# Designing a nanobody against a phage tail protein

The target is a phage tail protein from Gammaproteobacteria.

Target sequence: MAKVTELKKPIKRGEKEITSINFQEPNSGSLRGLELMAIMRMDVTQVRKLVPRISDITEAEFDTLCPADLASVCADVVGFFME

Starting nanobody, numbered sequentially along the chain: QVQLQESGGGLVQPGGSLRLSCAASGSNIKGFAMGWYRQAPGKQRELVAAIFSPRAIQYADSVKGRFTISRDNAKNTVYLQMNSLKPEDTAVYYCTAFDLKTFEEYWGQGTQVTVSS

The two are predicted to dock like this:
């Protein structure tokens, strides 16, 4: 199930601004090299690696998230595993 | 306070099977993320398997197809069925739990698994 996270601070991509992140539902391949336990704990290092696999946001763009947006992204990513 | 107790480790020949159990006390594990990690001498601890729900299960590539993680919420217990064991599976196996409501992490003391001819 897809999820859209609205950003309080847009990501700048050249002349464009990205105001939301569209996440695709992760699968087992999305977690390759990552740990489900760490994702469920909202480990930012691992969430940072996961986000580019399930969205069009790069790691560099992830690194520009404000604290509130980071928290929203982590919560929304964890939400995919809560069924 | 949650306590985790592993059991079922031991010595087994290559190709054999073992079933590890992790019994939890002090809280119901329903709603916890549960996992098994292992650590061999001289190596970093690694994830073996994790489960949150029937739709949220992960296995390390090295054990996929041979190991099965499961949970029985009624018995407050998590299992690791280990089939087709290899010498490379020799390690101390640790049960871990993460409570998503309190954000607290728990670990068992570990159980030794030795695969040797």
């Amino acid at each position: 199930m897809a999820k859209v996270t609205e950003l309080k601070k847009p990501i700048k991509r050249g002349e464009k601004e990205i105001t939301s992140i569209n996440f695709q539902e992760p699968n087992s391949g999305s977690l390759r090299g990552l740990e489900l336990m760490a994702i469920m704990r909202m480990d930012v290092t691992q969430v940072r690696k996961l986000v580019p696999r399930i969205s069009d946001i790069t790691e560099a763009e992830f690194d520009t998230l404000c604290p509130a947006d980071l928290a929203s992204v982590c919560a929304d990513v964890v939400g995919f595993f809560m069924e | 306070q949650v306590q985790l107790q592993e059991s079922g480790g031991g010595l087994v020949q290559p190709g054999g099977s073992l079933r590890l159990s992790c019994a939890a006390s002090g809280s119901n594990i329903k709603g916890f993320a549960m996992g098994w990690y292992r650590q061999a001498p001289g190596k970093q601890r690694e994830l073996v398997a994790a489960i949150f729900s029937p739709r949220a299960i992960q296995y390390a590539d090295s054990v996929k197809g041979r190991f099965t993680i499961s949970r029985d919420n009624a018995k407050n217990t998590v299992y690791l069925q280990m089939n087709s064991l290899k010498p490379e599976d020799t390690a101390v196996y640790y049960c871990t739990a993460f409570d998503l409501k309190t954000f607290e992490e728990y670990w068992g003391q570990g159980t030794q698994v030795t695969v040797s001819s």

All structures and outcomes here are computed predictions rather than measurements.

## F52->T/A56->F

The binder carrying F52->T/A56->F is predicted to bind better than the starting nanobody, our initial reference. In CDR2, T52 keeps the old ring's contacts with target M40 and F81, gives up M82, reaches L36 and hydrogen-bonds to the F81 backbone. F56 touches target F80 as well as F81. Moving the aromatic bulk and adding a hydroxyl may both suit this hydrophobic patch. This design becomes the reference.

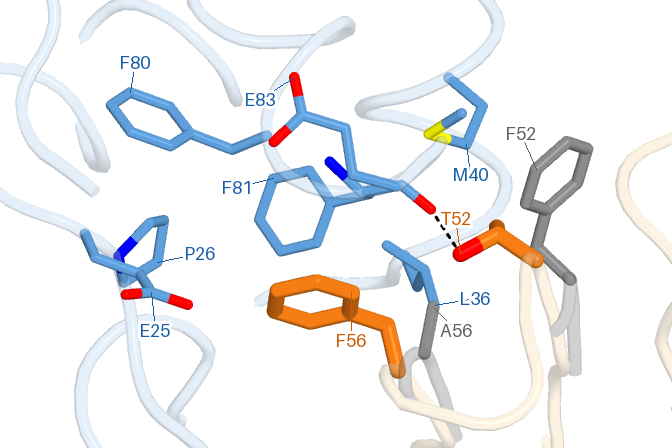
F52->T/A56->F near target L36, M40, F80 and F81, with old side chains gray, new ones orange and target residues blue. Throughout, dashed lines are the polar contacts of just the one model drawn; some don't hold up in repeat predictions, and the text doesn't count them.

## N28->S/F32->Y/P54->N

With N28->S/F32->Y/P54->N, predicted affinity rises. Neither CDR1 position, 28 or 32, contacts the target consistently before or after. P54 was similarly unengaged, but N54 hydrogen-bonds to the target's F80 backbone and lies against F81, M82 and E83.

Binder S53 also bonds to the target's E83 backbone, and F56 reaches target N27 and L31, while binder R55 loses its salt bridge to target E25. Replacing rigid proline plausibly lets CDR2 settle against the target's C-terminus, though its effect is not isolated. All three substitutions enter the reference.

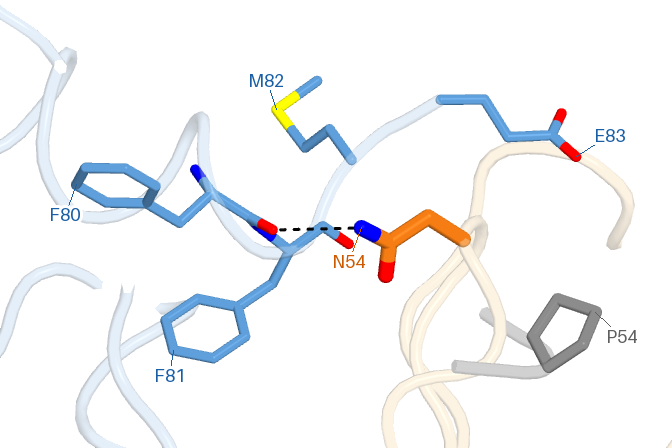
P54->N beside target F80, F81, M82 and E83, with the old binder overlaid on the new pose.

## K30->Y/A50->L

The model gives K30->Y/A50->L severely impaired binding. Position 30 only grazes target E83 either way, and L50 touches target L36 and M37 as alanine did. However, binder A33 and Y37 lose target M37, and Y37 loses its hydrogen bond to target E35. The larger leucine may crowd its neighbours away. The reference stands.

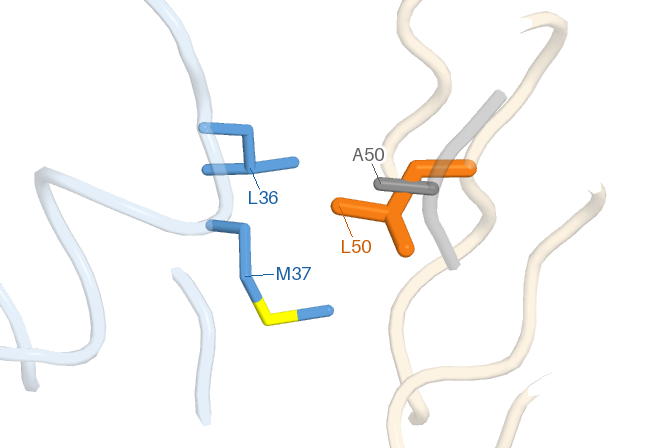
A50->L beside target L36 and M37.

## F56->H/L100->R

The F56->H/L100->R mutant should bind far less tightly than the reference. H56 hydrogen-bonds to target E25 but keeps only F81 from the old ring's N27, L31, L36 and F81 contacts. In CDR3, R100 trades target M40 for M42 while retaining V78 and M82. Both substitutions put polar groups into largely hydrophobic surroundings, a likely cost, and neither is kept.

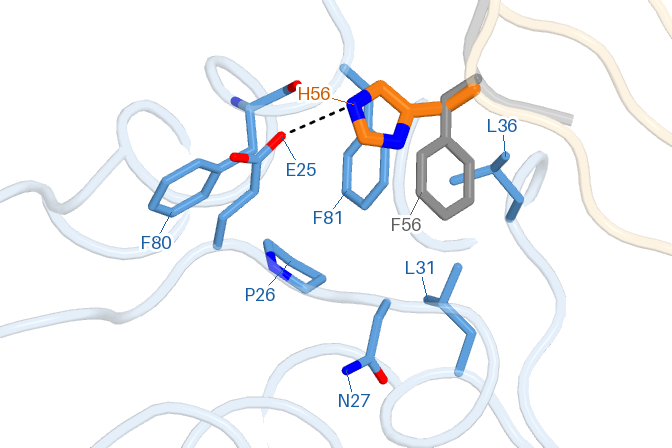
F56->H with target E25, N27, L31, L36 and F81.

## N54->V/T96->F/F98->Y

Following N54->V/T96->F/F98->Y, the modelled complex is much less stable. V54 still meets target F81, M82 and E83, but the hydrogen bond to the F80 backbone is gone. In CDR3, F96 and Y98 both press against target M37, and Y98 bonds to the M40 backbone. Meanwhile, binder Y37 loses target E35 and M37, suggesting that the new contacts displace useful ones. The reference is unchanged.

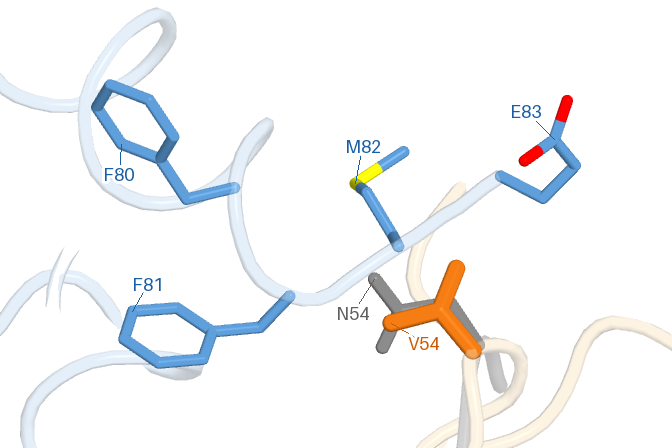
N54->V beside target F80, F81, M82 and E83.

## K30->S/M34->V/L100->V

The binder with K30->S/M34->V/L100->V is predicted to outperform the reference. S30 loses a marginal contact with target E83, and V34 skims target M37 as methionine did. The shorter V100 retains target M40, V78 and M82, while framework L47 gains target M37. Smaller side chains may ease the fit, but the contacts do not clearly explain the gain. This design is the new reference.

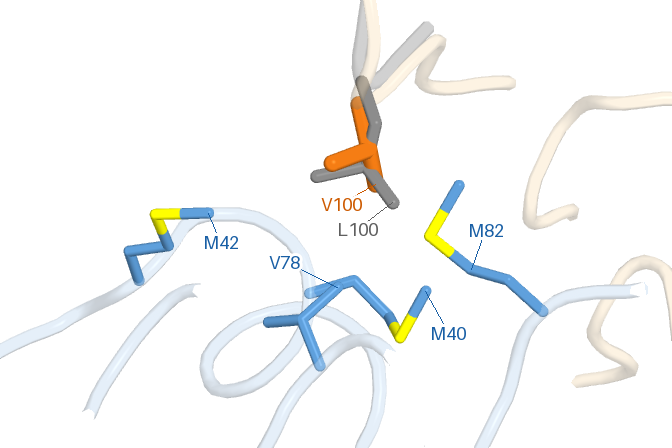
L100->V among target M40, M42, V78 and M82.

## N54->P/F103->M

For N54->P/F103->M, predicted affinity falls. Restoring proline removes the hydrogen bond to target F80 and all steady contact at position 54, and binder F56 loses target N27 and L31. In CDR3, F103 rested on target M42, whereas M103 only brushes R41 and M42. The CDR2 losses support the idea that proline hinders this loop's fit, although M103 may contribute. We keep the reference.

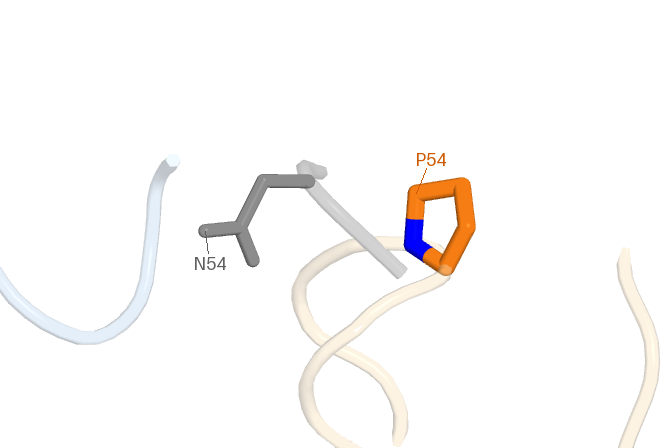
N54->P with the old binder overlaid on the new pose and no target residue close enough to draw.

## S53->L/F56->W/F103->W

The model gives S53->L/F56->W/F103->W impaired binding. L53 exchanges serine's hydrogen bond to the target's E83 backbone for contact with M82. W56 reaches the same target residues as phenylalanine, and W103 adds R41 to M42. Yet binder V100 loses target M40 and V78, so the extra bulk may unseat CDR3. Nothing carries forward.

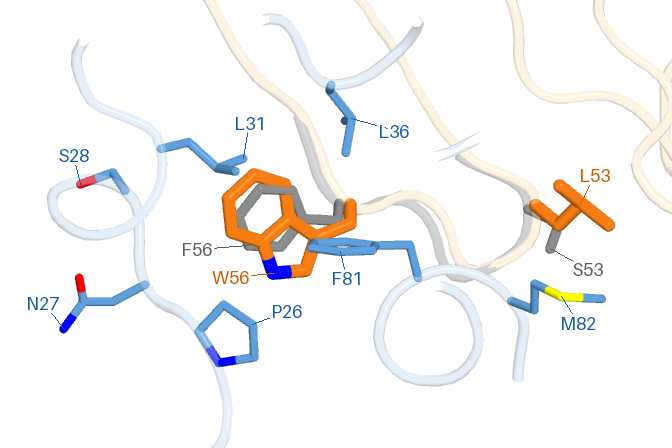
F56->W and S53->L with target N27, L31, L36, F81 and M82.

## T52->A/K101->P/F103->M

The T52->A/K101->P/F103->M mutant should bind less tightly. A52 still touches target L36, M40 and F81 but, lacking a hydroxyl, loses the bond to the F81 backbone. P101 gives up lysine's contact with target M82, and M103 leaves M42 and just grazes R41. Any of these losses could matter, and the reference stays.

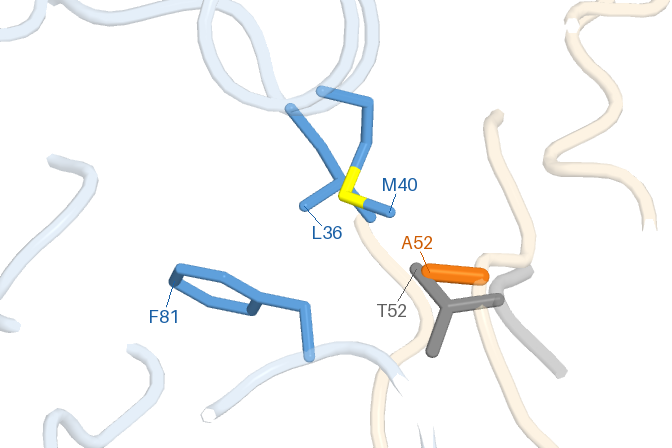
T52->A beside target L36, M40 and F81.

## V34->L/S53->L/F56->L

Following V34->L/S53->L/F56->L, the predicted complex is far less stable. Binder position 34 remains peripheral. L53 touches target M82 and makes a backbone-to-backbone bond with F81, but the bond to E83 disappears, as does binder T52's bond to F81. L56 retains only target F81, suggesting that hydrophobicity alone cannot replace a broad ring here. The design is set aside.

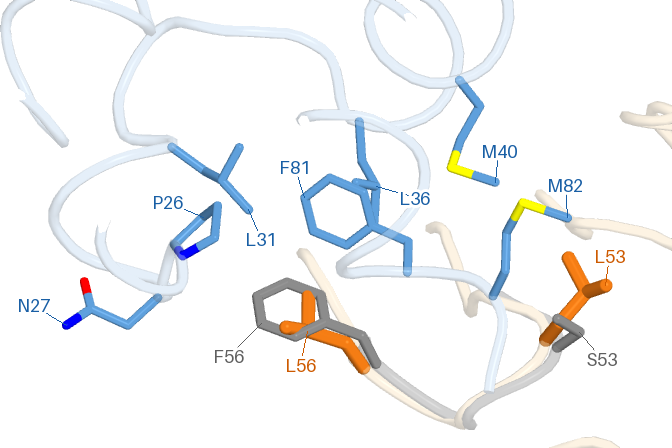
F56->L and S53->L with target N27, L31, L36, F81 and M82.

## S53->A/N54->T/F98->Y

The binder carrying S53->A/N54->T/F98->Y is predicted to fall far short of the reference. A53 has no lasting contact, T54 keeps only target M82 and E83, and Y98 meets target M40 and R41 as phenylalanine did. Binder positions 52, 53 and 54 all lose their hydrogen bonds to the target backbone, which suggests that they work as a unit. The reference holds.

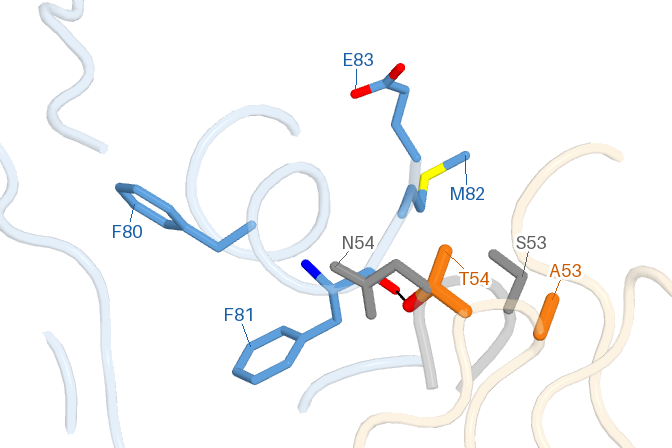
N54->T and S53->A beside target F80, F81, M82 and E83.

## T96->Y/F98->Y/E105->K

With T96->Y/F98->Y/E105->K, computed affinity decreases. Y96 makes fuller contact with target M37 than threonine did, and Y98 keeps M40 and R41. K105, however, replaces a salt bridge to target R41 with a nearby positive charge, and binder F103 loses target M42. Repulsion is a plausible contributor, and these substitutions are dropped.

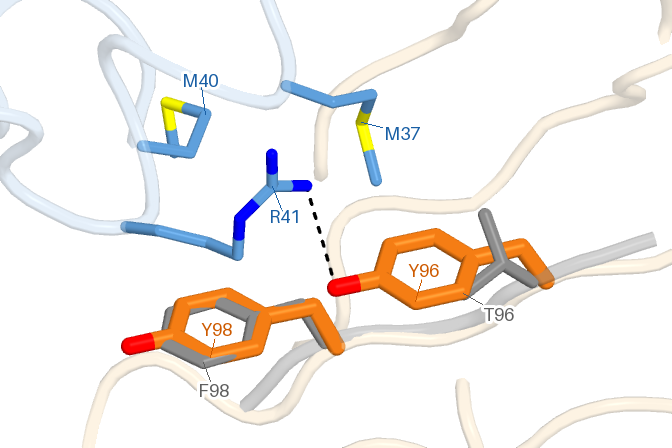
F98->Y and T96->Y beside target M37, M40 and R41.

## S53->N/F98->L

The model gives S53->N/F98->L greatly impaired binding. N53 loses the bond to the target's E83 backbone and only skims that region, although binder N54 gains a bond to target M82. L98 still touches target M40 and R41, but binder V100 loses M40 and V78. Similar chemistry apparently does not guarantee a similar fit. The reference remains.

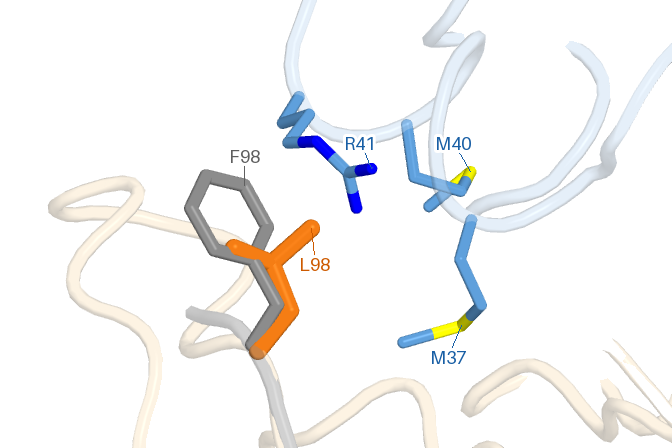
F98->L beside target M37, M40 and R41.

## G35->S/F103->Y

The G35->S/F103->Y mutant should bind more weakly. Binder position 35 hardly contacts target M37 either way. Y103 moves from target M42 to R41 and bonds to its backbone. Binder Y37 loses target E35 and M37, and A33 loses M40, losses that may outweigh the new bond. Neither substitution is retained.

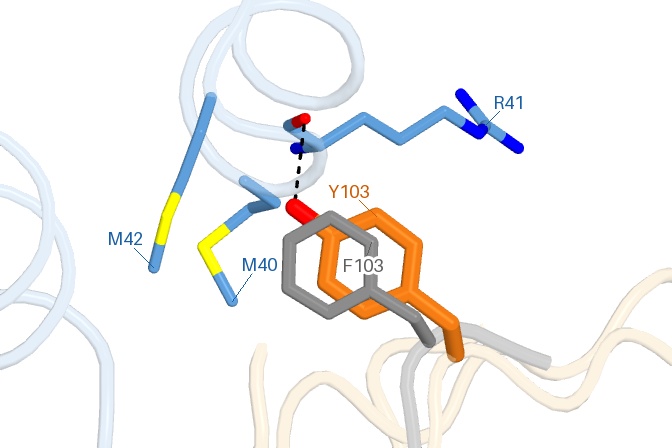
F103->Y beside target M40, R41 and M42.

## S53->Y/F103->W

Following S53->Y/F103->W, the modelled complex is much less stable. Y53 lies against target E83 without serine's backbone hydrogen bond, and W103 again covers target R41 and M42. Binder L47 loses target M37, and F56 loses L36. Every replacement of S53 has lost the E83 bond, suggesting that a small hydroxyl fits best, though none was tested alone. The reference is kept.

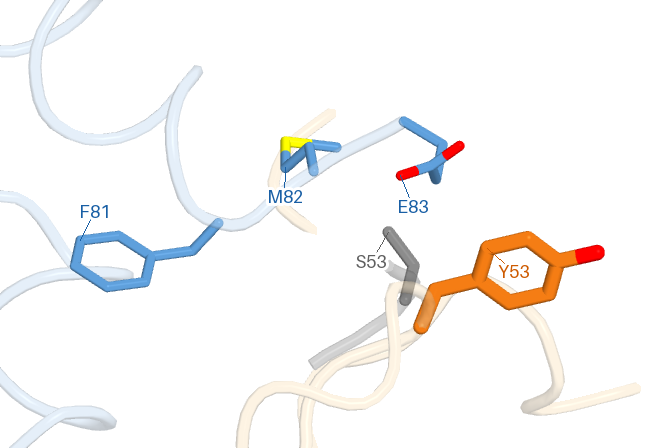
S53->Y beside target F81, M82 and E83.

## N54->S/Q58->N/F103->M

The binder with N54->S/Q58->N/F103->M is predicted to bind far worse than the reference. S54 bonds to the target's F81 backbone instead of F80 and loses M82. Q58 bonded to the backbones of target L34 and L36, but N58, probably through shorter reach, keeps only the L36 bond while gaining contact with L31. M103 again leaves target M42. These substitutions are not adopted.

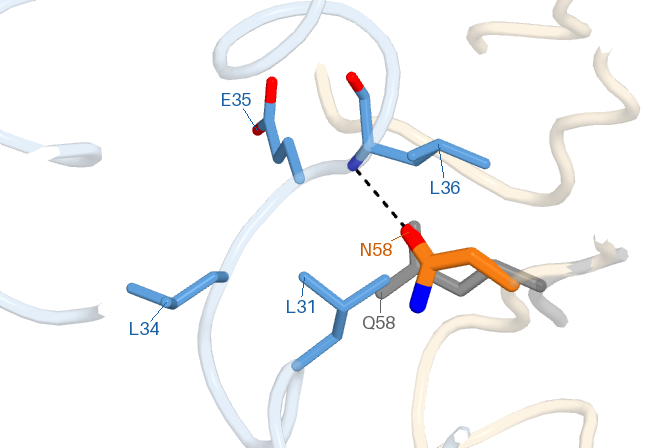
Q58->N beside target L31, L34, E35 and L36.

## The final design

The best design is the reference established by K30->S/M34->V/L100->V, which also carries F52->T/A56->F and N28->S/F32->Y/P54->N. It is predicted to bind far better than the starting nanobody, with a confidently modelled interface.

Final sequence: QVQLQESGGGLVQPGGSLRLSCAASGSSISGYAVGWYRQAPGKQRELVAAITSNRFIQYADSVKGRFTISRDNAKNTVYLQMNSLKPEDTAVYYCTAFDVKTFEEYWGQGTQVTVSS

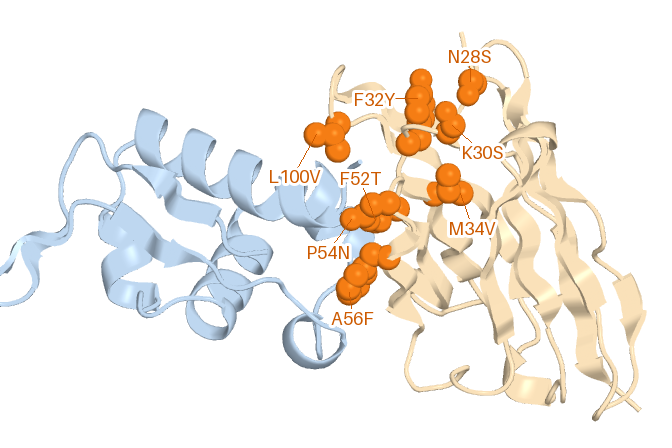
The final complex, with the target pale blue, the binder pale orange and side chains that differ from the start as orange spheres.

## What this target wants from a binder

Because substitutions came in groups, preferences at single positions are inferences. The predictions favor a CDR2 that combines compact polar side chains with one aromatic ring. Binder T52, S53 and N54 hydrogen-bond to the target backbone at F81, E83 and F80, respectively. Binder F56 spans target N27, L31, L36 and F81, and Q58 reaches the backbones of target L34 and L36.

Around target M37, the predictions favor small binder residues at 33 and 50, alongside framework L47 and Y37, the latter bonding to target E35. In CDR3, they favor F98 against target M40 and R41, a compact hydrophobic V100 among M40, V78 and M82, K101 against M82, F103 on M42, and an acidic E105 opposite R41.

The predictions argue against proline at binder position 54, replacing the CDR2 hydrogen-bonding residues, a smaller or more polar side chain than phenylalanine at 56, positive charge at 100 or 105, and added bulk at 50, 53, 96 or 103. New contacts often come at the expense of existing ones, so judge each substitution across the whole interface.